# Shaping a minibinder for a DUF2750 protein

An isoleucine sits on a loop of our target, a greasy side chain with polar and charged residues close by. The target is a DUF2750 domain-containing protein from Porphyromonas, possibly just one domain of it, and our binder is an 89-residue miniprotein. All the structures and effects on binding that we discuss come from computation, and none is measured.

Here is the target: MNGLNIEEFMNLPYGKRFSYTISRIKENQTIWSFKRKSGKFSMNIGINDIPKLLVWSDENSAYYNLTKEWSNEKVVSISVEEFEKELYPKLLAGNYNILVATMEYKRGKVISAQNFLNLIRKD

And here is the starting binder: MTLEELLKEAEEIEKLDLAEILKSGDKEKQKELKKKAKKAKKNLKKKDKIVDKMEDSKEEEKKEKEIEKILKAGQKLIVAALGNKAYLN

A model of the two together, with the target as the first chain:
């Protein structure tokens, strides 16, 4: 299921959108997310009241969600190595989660930062 | 609670003029809007539980438009009344 366009991705069931996204991040070793113009990574509080870092496997999926309340954010990428060194300690300290592959009006999957890192590391 | 009941709530939320209520300065209306947003937040958790129990992906696909309507209405209200952003330092 590599190389899906947005329409193909959006037509996947919930669980397949998650597993595809994890597989693509692991293969490419690149995480796509949002930043504020000030340089801080954006998080979704959502319905569970725990801030969650938004992540996608590709630039187009992130841009698809650059609407509404997120319209002033910037799409950015970081390597898995950079994520592990720079973001992961902060996410653990704050007890924050990861929101994987949320799409406009299609729910993403919430997992712990530890489980996310374990899933995307090579080896 | 059923997806039909959640969809009915979503339709009621879509009738609200959120911009007018927030701009009005009417503290009673804004307080009531926050109560509705908290209820919508609770109902979106119920929606997620219902969707999680759909083990057959065909069932989820069949109801996808209804699920999208429920999410759209709830998110719009929650964002307007409570906000949904934070930032990692």
């Amino acid at each position: 299921m590599n190389g899906l366009n947005i329409e193909e991705f959006m037509n996947l069931p919930y669980g397949k959108r998650f597993s595809y996204t994890i597989s693509r991040i692991k293969e490419n070793q690149t995480i796509w997310s949002f930043k504020r113009k000030s340089g801080k990574f954006s998080m979704n509080i959502g319905i569970n009241d725990i801030p969650k870092l938004l992540v996608w496997s590709d630039e187009n999926s992130a841009y698809y969600n650059l609407t509404k309340e997120w319209s002033n954010e910037k799409v950015v990428s970081i390597s898995v190595e950079e994520f592990e060194k720079e973001l992961y300690p902060k996410l653990l300290a704050g007890n924050y989660n990861i929101l994987v592959a949320t799409m406009e009006y299609k729910r993403g999957k919430v997992i712990s930062a530890q489980n996310f890192l374990n899933l995307i590391r090579k080896d | 609670m059923t997806l039909e009941e959640l969809l009915k709530e979503a339709e009621e939320i879509e009738k609200l003029d959120l911009a007018e209520i927030l701009k009005s300065g009417d503290k009673e209306k804004q307080k009531e809007l926050k109560k509705k947003a908290k209820k919508a937040k609770k109902n979106l958790k119920k929606k997620d539980k219902i969707v999680d129990k759909m083990e057959d992906s065909k069932e989820e696909e069949k109801k996808e438009k209804e699920i999208e309507k429920i999410l759209k209405a709830g998110q719009k209200l929650i964002v307007a009344a409570l906000g949904n952003k934070a930032y990692l330092n």

The binder meets the target with its third and fourth helices and a short strand near its C-terminus. Each trial makes one or two replacements in the best design so far and is judged against that design.

## The strand and the third helix

We begin with N84S, which is predicted to impair binding. The binder's Asn84, in the loop leading into the strand, makes a backbone hydrogen bond with the target's Ile45 and also hydrogen-bonds to its Glu69. Serine may be too short to reach that glutamate, though the variant has no reliable pose in which to check. We keep asparagine.

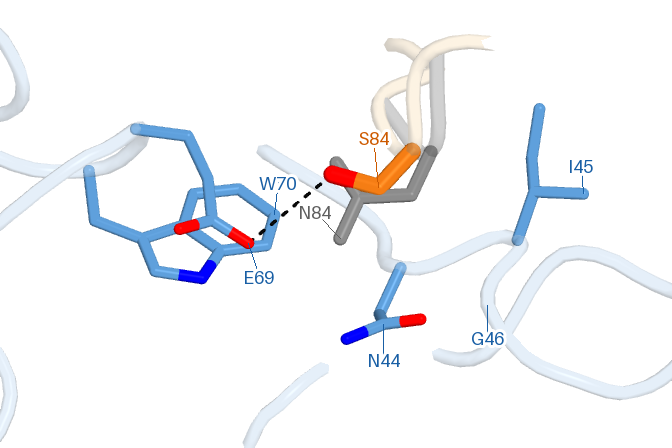
N84S is shown near the target's Ile45, Gly46 and Glu69, with the old side chain gray, the new one orange and target residues blue. Each close-up shows one of several predicted models, with close polar atoms joined by dashes; a bond that most other predictions lack is treated as absent in the text.

Trial 2 pairs K45M with E64Q, for a large predicted loss. In the binder's third helix, Lys45 lies against the target's Ile47; in the fourth, Glu64 forms a salt bridge with the target's Lys106. Both charges go, the model cannot settle on a placement, and we cannot divide the blame.

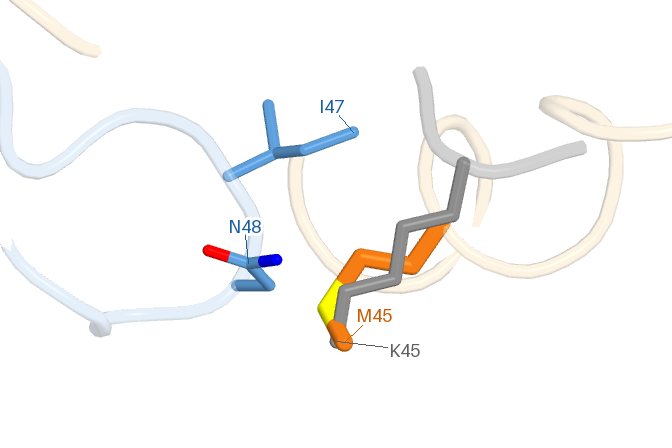
K45M is shown with the target's Ile47 and Asn48.

D48Y with A86E, in trial 3, is predicted to be very harmful. The binder's Asp48, in the third helix, only grazes the target's Ile47 and Arg107. Its Ala86, on the strand, pairs backbones with the target's Met43 and nestles against Met43, Ile45 and Pro51. A charge plausibly suits those nonpolar neighbors poorly, but the tyrosine could also contribute, and the variant's pose is uncertain.

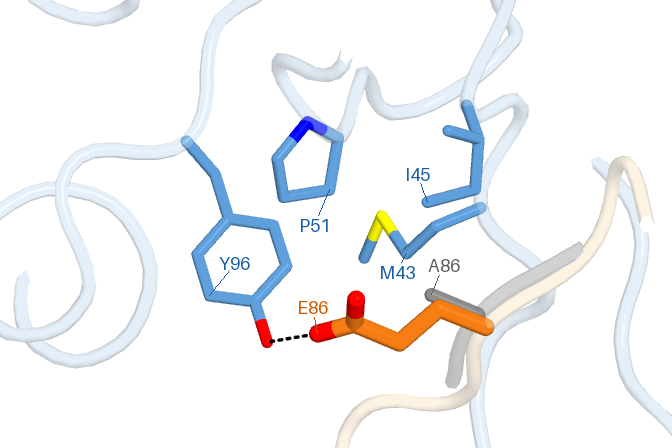
A86E is shown among the target's Met43, Ile45 and Pro51.

Trial 4, L88M, is predicted to improve binding. Just past the strand, the binder's Leu88 makes a backbone hydrogen bond with the target's Phe41 and rests among Met43, Lys90, Leu91 and Tyr96. Methionine keeps all this and packs against Phe41 too, so its flexible chain may fill the pocket better. Nearby, the binder's Ala86 loses its packing on Met43, and its Asn89 a hydrogen bond to the target's Lys40. We carry Met88 forward.

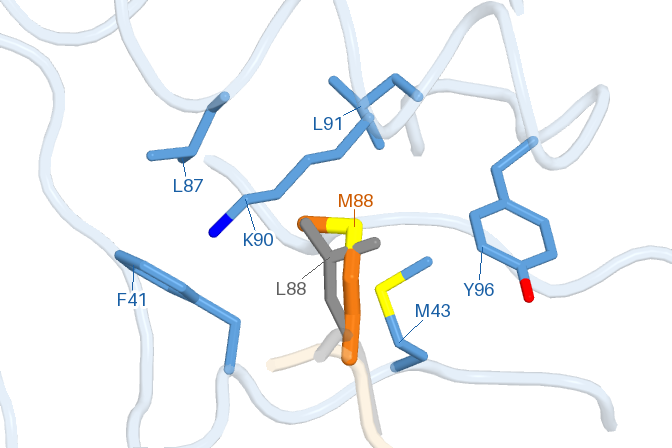
L88M is shown with the target's Phe41, Met43, Lys90, Leu91 and Tyr96.

K41F, trial 5, brings a large predicted loss. From the third helix, the binder's Lys41 forms a salt bridge with the target's Asp49. Phenylalanine cannot, and no convincing complex emerges. The likely lesson is that this spot wants a positive charge, even beside the target's greasy Ile47.

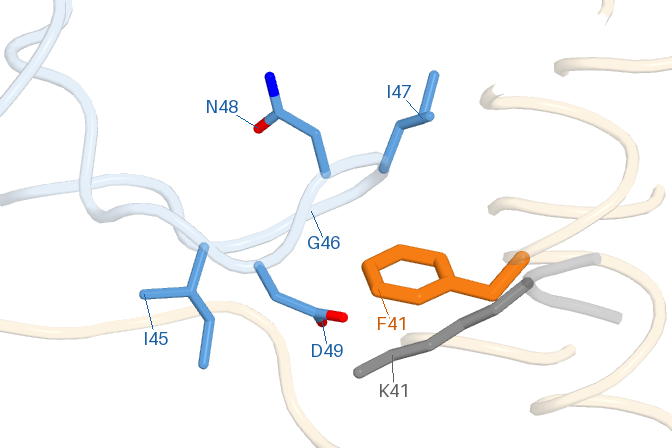
K41F is shown near the target's Ile47, Asn48 and Asp49.

In trial 6, N89R is predicted to impair binding severely. Asn89, the binder's terminal residue, hydrogen-bonds through its backbone to the target's Lys90. Arginine could keep a backbone bond in principle, but perhaps its charge is unwelcome near the target's Lys40 and Lys90. Without a dependable pose, that remains a guess.

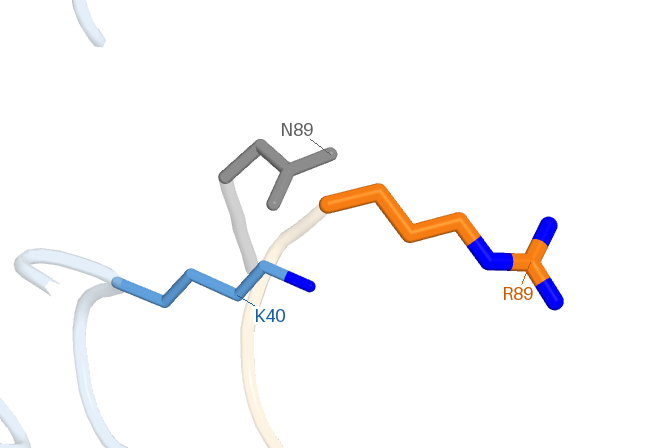
N89R is shown beside the target's Lys40.

Trial 7 combines N84Q and K85G and is predicted to be very harmful. The binder's Asn84 bonds to the target's Ile45 and Glu69. Its Lys85, on the strand, lies across the target's Glu69 and Trp70, hydrogen-bonds to the Glu69 backbone and forms a salt bridge with Glu73, despite the like charge of Arg36 nearby. Glycine removes that side chain and may loosen the strand, while glutamine lengthens its neighbor. Either could explain why the binder finds no clear position.

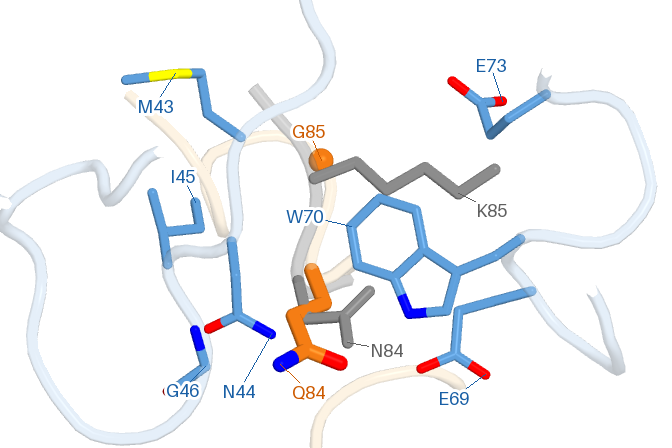
N84Q and K85G, laid onto the earlier design's pose, are shown with the target's Ile45, Glu69, Trp70 and Glu73.

With L44S, trial 8 gives a large predicted loss. The binder's Leu44, in the third helix, presses against the target's Ile47. Small, polar serine offers little cover for an isoleucine, and the model can no longer place the binder with confidence. This single replacement suggests that the hydrophobic contact matters.

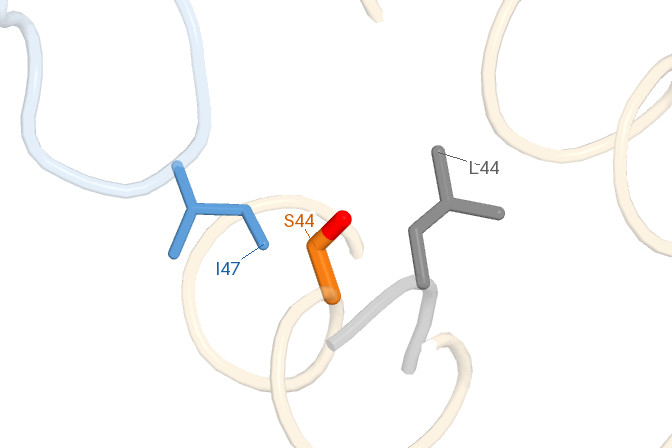
L44S is shown facing the target's Ile47.

Trial 9, M88V, is predicted to impair binding. Valine retains the backbone bond to the target's Phe41 and the packing on Met43 and Tyr96, but gives up methionine's packing on Phe41, Lys90 and Leu91. It seems too short to fill the pocket, and small adjustments at the binder's Asn84 and Ala86 do not compensate. Met88 stays.

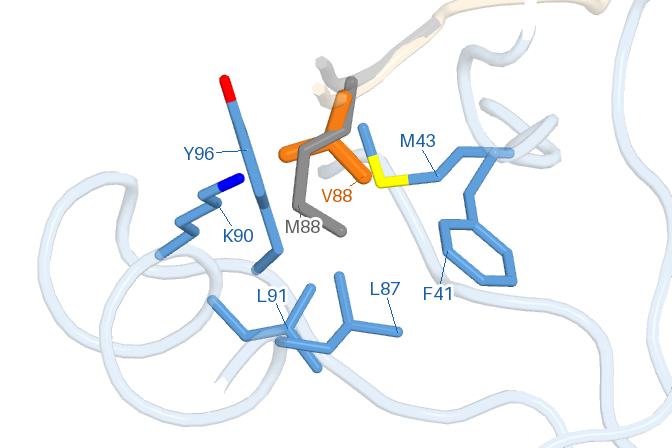
M88V is shown with the target's Phe41, Met43, Lys90, Leu91 and Tyr96.

## The fourth helix and its neighbors

E60Q and L71R, both in the fourth helix, give trial 10 a predicted gain. Binder position 60 only brushes the target's Tyr14, before and after. The binder's Leu71 lies on the target's Tyr105 and Lys106; arginine preserves that packing, extends it to Arg107 and hydrogen-bonds to Thr102. The binder's Asp48 and Glu68 also settle against the target's Arg107 and Tyr105, respectively. Arginine's long stem and polar tip offer a plausible explanation, although neither replacement is tested alone. Both go forward.

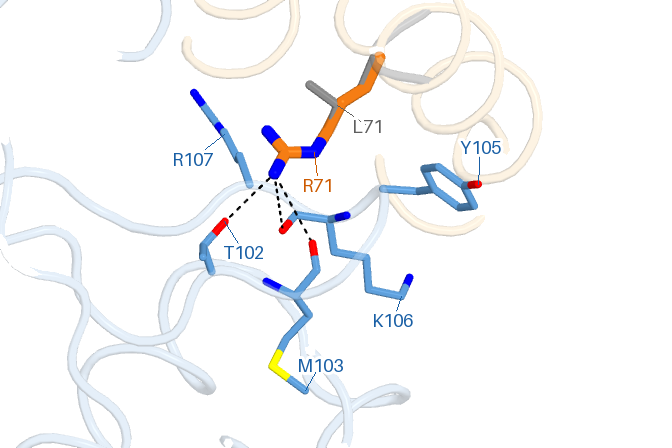
L71R is shown with the target's Thr102, Tyr105, Lys106 and Arg107.

Trial 11, K45A with E64L, is predicted to impair binding heavily. The binder gives up the Lys45 side chain, now resting on the target's Ile47 and Asn48, and the salt bridge from its Glu64 to the target's Lys106. No trustworthy pose remains. As in trial 2, the two positions change together, so we cannot say which matters more.

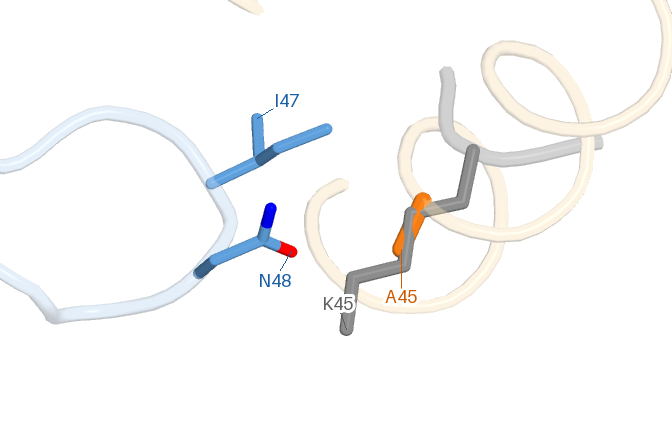
K45A is shown with the target's Ile47 and Asn48.

## Along the strand and across the helices

A86T, trial 12, is predicted to be harmless, with no clear gain. Like alanine, threonine pairs backbones with the target's Met43 and touches Ile45 and Pro51, and it adds packing on Met43. There appears to be room for a slightly larger neutral residue, but we keep alanine.

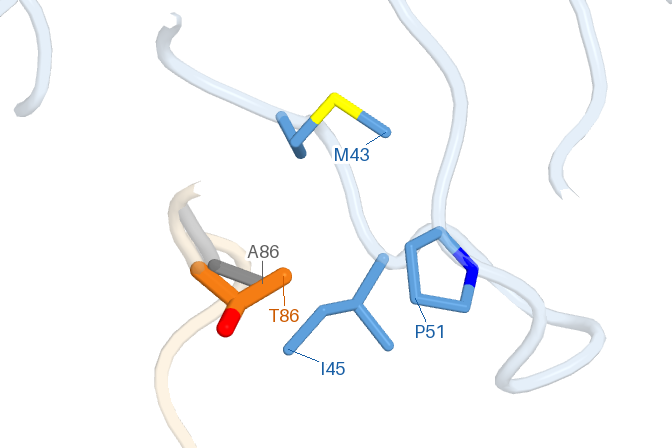
A86T is shown with the target's Met43, Ile45 and Pro51.

Trial 13 makes K76E and M88L together and is predicted to be helpful. In the fourth helix, the binder's Lys76 has no lasting target contact, whereas glutamate forms a salt bridge with the target's Lys68 and a hydrogen bond to Tyr105. At binder position 88, leucine has the same partners that methionine has by this stage. Since methionine is favored in trial 4, the glutamate is the likelier source of the gain, though it is not isolated. We keep both.

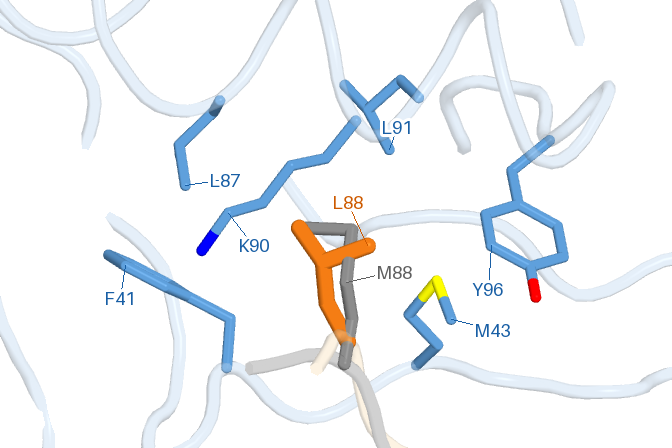
M88L is shown with the target's Phe41, Met43, Lys90, Leu91 and Tyr96.

Trial 14 tries A86T in this new background and leaves predicted binding essentially unchanged. Both side chains touch the target's Met43, Ile45 and Pro51, and the backbone bond holds. As in trial 12, the binder's Asn84 trades a hydrogen bond to the target's Gly46 for packing on Glu69. Alanine stays.

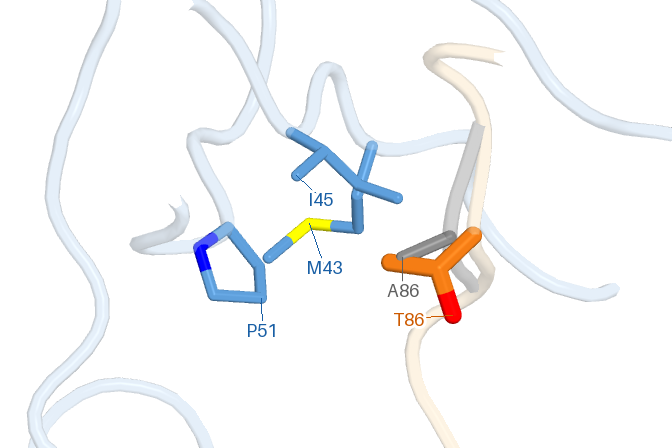
A86T is shown in this background with the target's Met43, Ile45 and Pro51.

E76L with L88Q makes trial 15 a large predicted loss. Leucine cannot make the binder's Glu76 bonds to the target's Lys68 and Tyr105, and glutamine brings a polar amide to the largely nonpolar pocket that held the binder's Leu88. Both are plausible mismatches, and with no firm pose we cannot separate them.

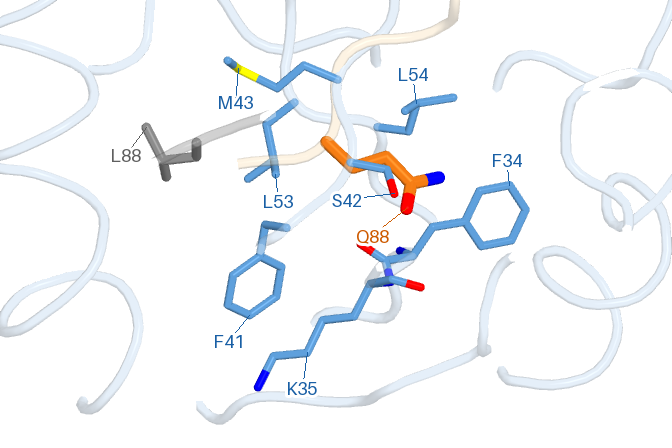
L88Q, laid onto the earlier design's pose, is shown with the target's Phe41, Ser42 and Met43.

## The helical faces and their edges

In trial 16, K46A and Q75N are predicted to be neutral. Binder position 46, in the third helix, makes no persistent target contact with either side chain. In the fourth, Gln75 skims the target's Glu104 and Tyr105, and the shorter asparagine drops even that. Little seems to be at stake, and neither replacement is kept.

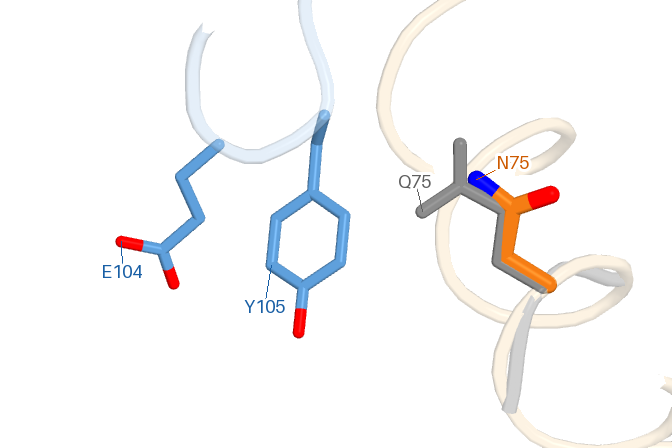
Q75N is shown near the target's Glu104 and Tyr105.

Trial 17, K45Y with D52S in the third helix, is predicted to impair binding sharply. Tyrosine hardly reaches the target's Ile47, where lysine lay against both Ile47 and Asn48. Serine loses aspartate's salt bridge with the target's Arg107. The disruption spreads: the binder's Asp48 loses its bridge to Arg107, and its Glu64 and Glu68 leave the target's Lys106 for Arg17 and Arg107, respectively. The pair appears to unsettle the whole charged network.

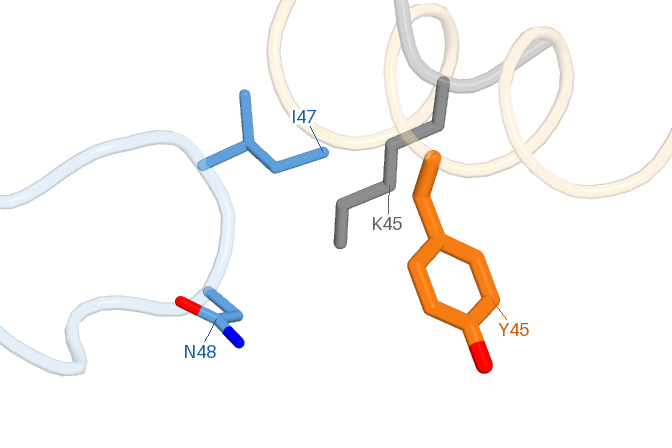
K45Y is shown with the target's Ile47 and Asn48.

K47L, trial 18, is predicted to improve binding. Binder position 47, in the third helix, has no steady contact with the target as either lysine or leucine. Elsewhere, the binder's Asp56 now packs against the target's Pro13 and hydrogen-bonds to the Tyr14 backbone, while its Arg71 comes close to the like charge of the target's Arg107. The effect may be indirect, as the contacts at the replaced position do not explain it. Leu47 goes forward.

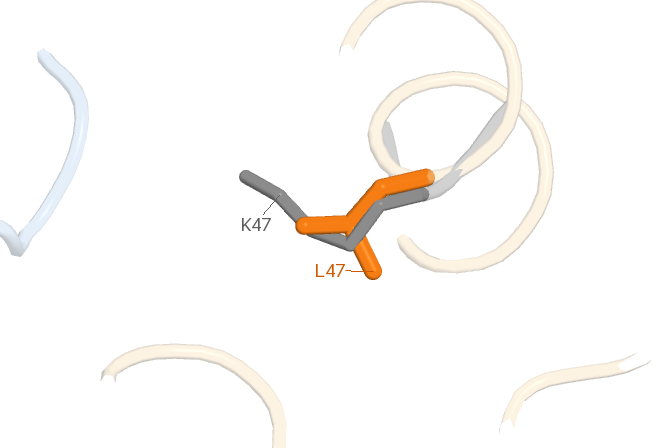
K47L is shown with no target residue close enough to be drawn.

V51A, trial 19, is predicted to make little difference. The binder's Val51, in the third helix, leans on the target's Arg107, which alanine scarcely touches. That packing seems dispensable, perhaps because the binder's aspartates already hold the arginine. We retain valine.

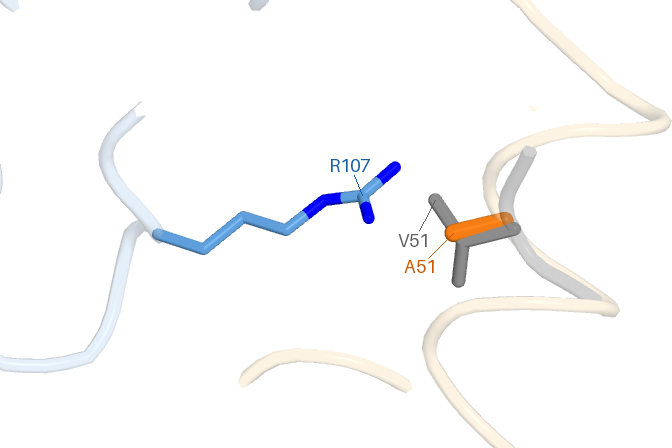
V51A is shown beside the target's Arg107.

## What this target wants

The best design overall comes from trial 18 and carries K47L, E60Q, L71R and K76E, with leucine restored at position 88. It is predicted to bind far better than the start, with a confidently modelled interface.

Its sequence is: MTLEELLKEAEEIEKLDLAEILKSGDKEKQKELKKKAKKAKKNLKKLDKIVDKMEDSKEQEKKEKEIEKIRKAGQELIVAALGNKAYLN

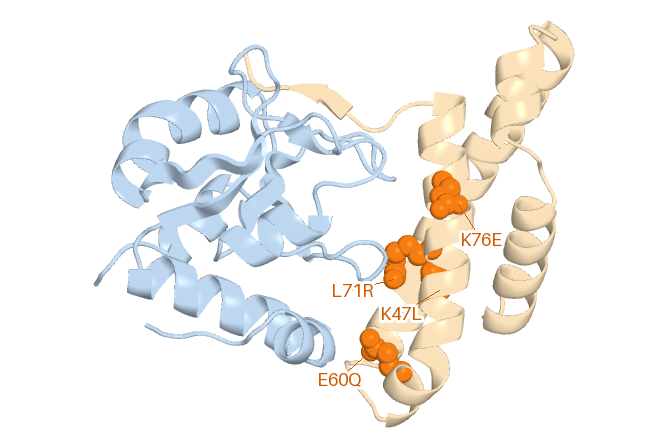
The whole final complex is shown with the target pale blue, the binder pale orange and the side chains that differ from the start as orange spheres.

The predictions favor a short binder strand that pairs with the target's backbone at Phe41, Met43 and Ile45. Along it, they favor the binder's Asn84 and Lys85 toward the target's Glu69 and Glu73, a small neutral residue at 86, leucine or methionine at 88, and asparagine over arginine at 89.

Around the target's Ile47, they favor the binder's hydrophobic Leu44, with Lys41 reaching the target's Asp49. The binder's Lys45 is worth keeping, though it is only ever replaced as part of a pair.

Facing the target's Lys106 and Arg107, the modelled interface uses acids at binder positions 48, 52, 64 and 68. The binder's Arg71 and Glu76, each gained in a paired trial, end up hydrogen-bonded to the target's Tyr105. Leucine is favored over lysine at binder position 47, while 46, 51 and 75 look tolerant.

The predictions argue against shortening the binder's side chains at 44, 84 or 88 and against putting an aromatic ring in place of its Lys41. More tentatively, since this evidence comes from pairs, they discourage a charge at 86, a polar residue at 88, and stripping away the acids that face the target's basic loop.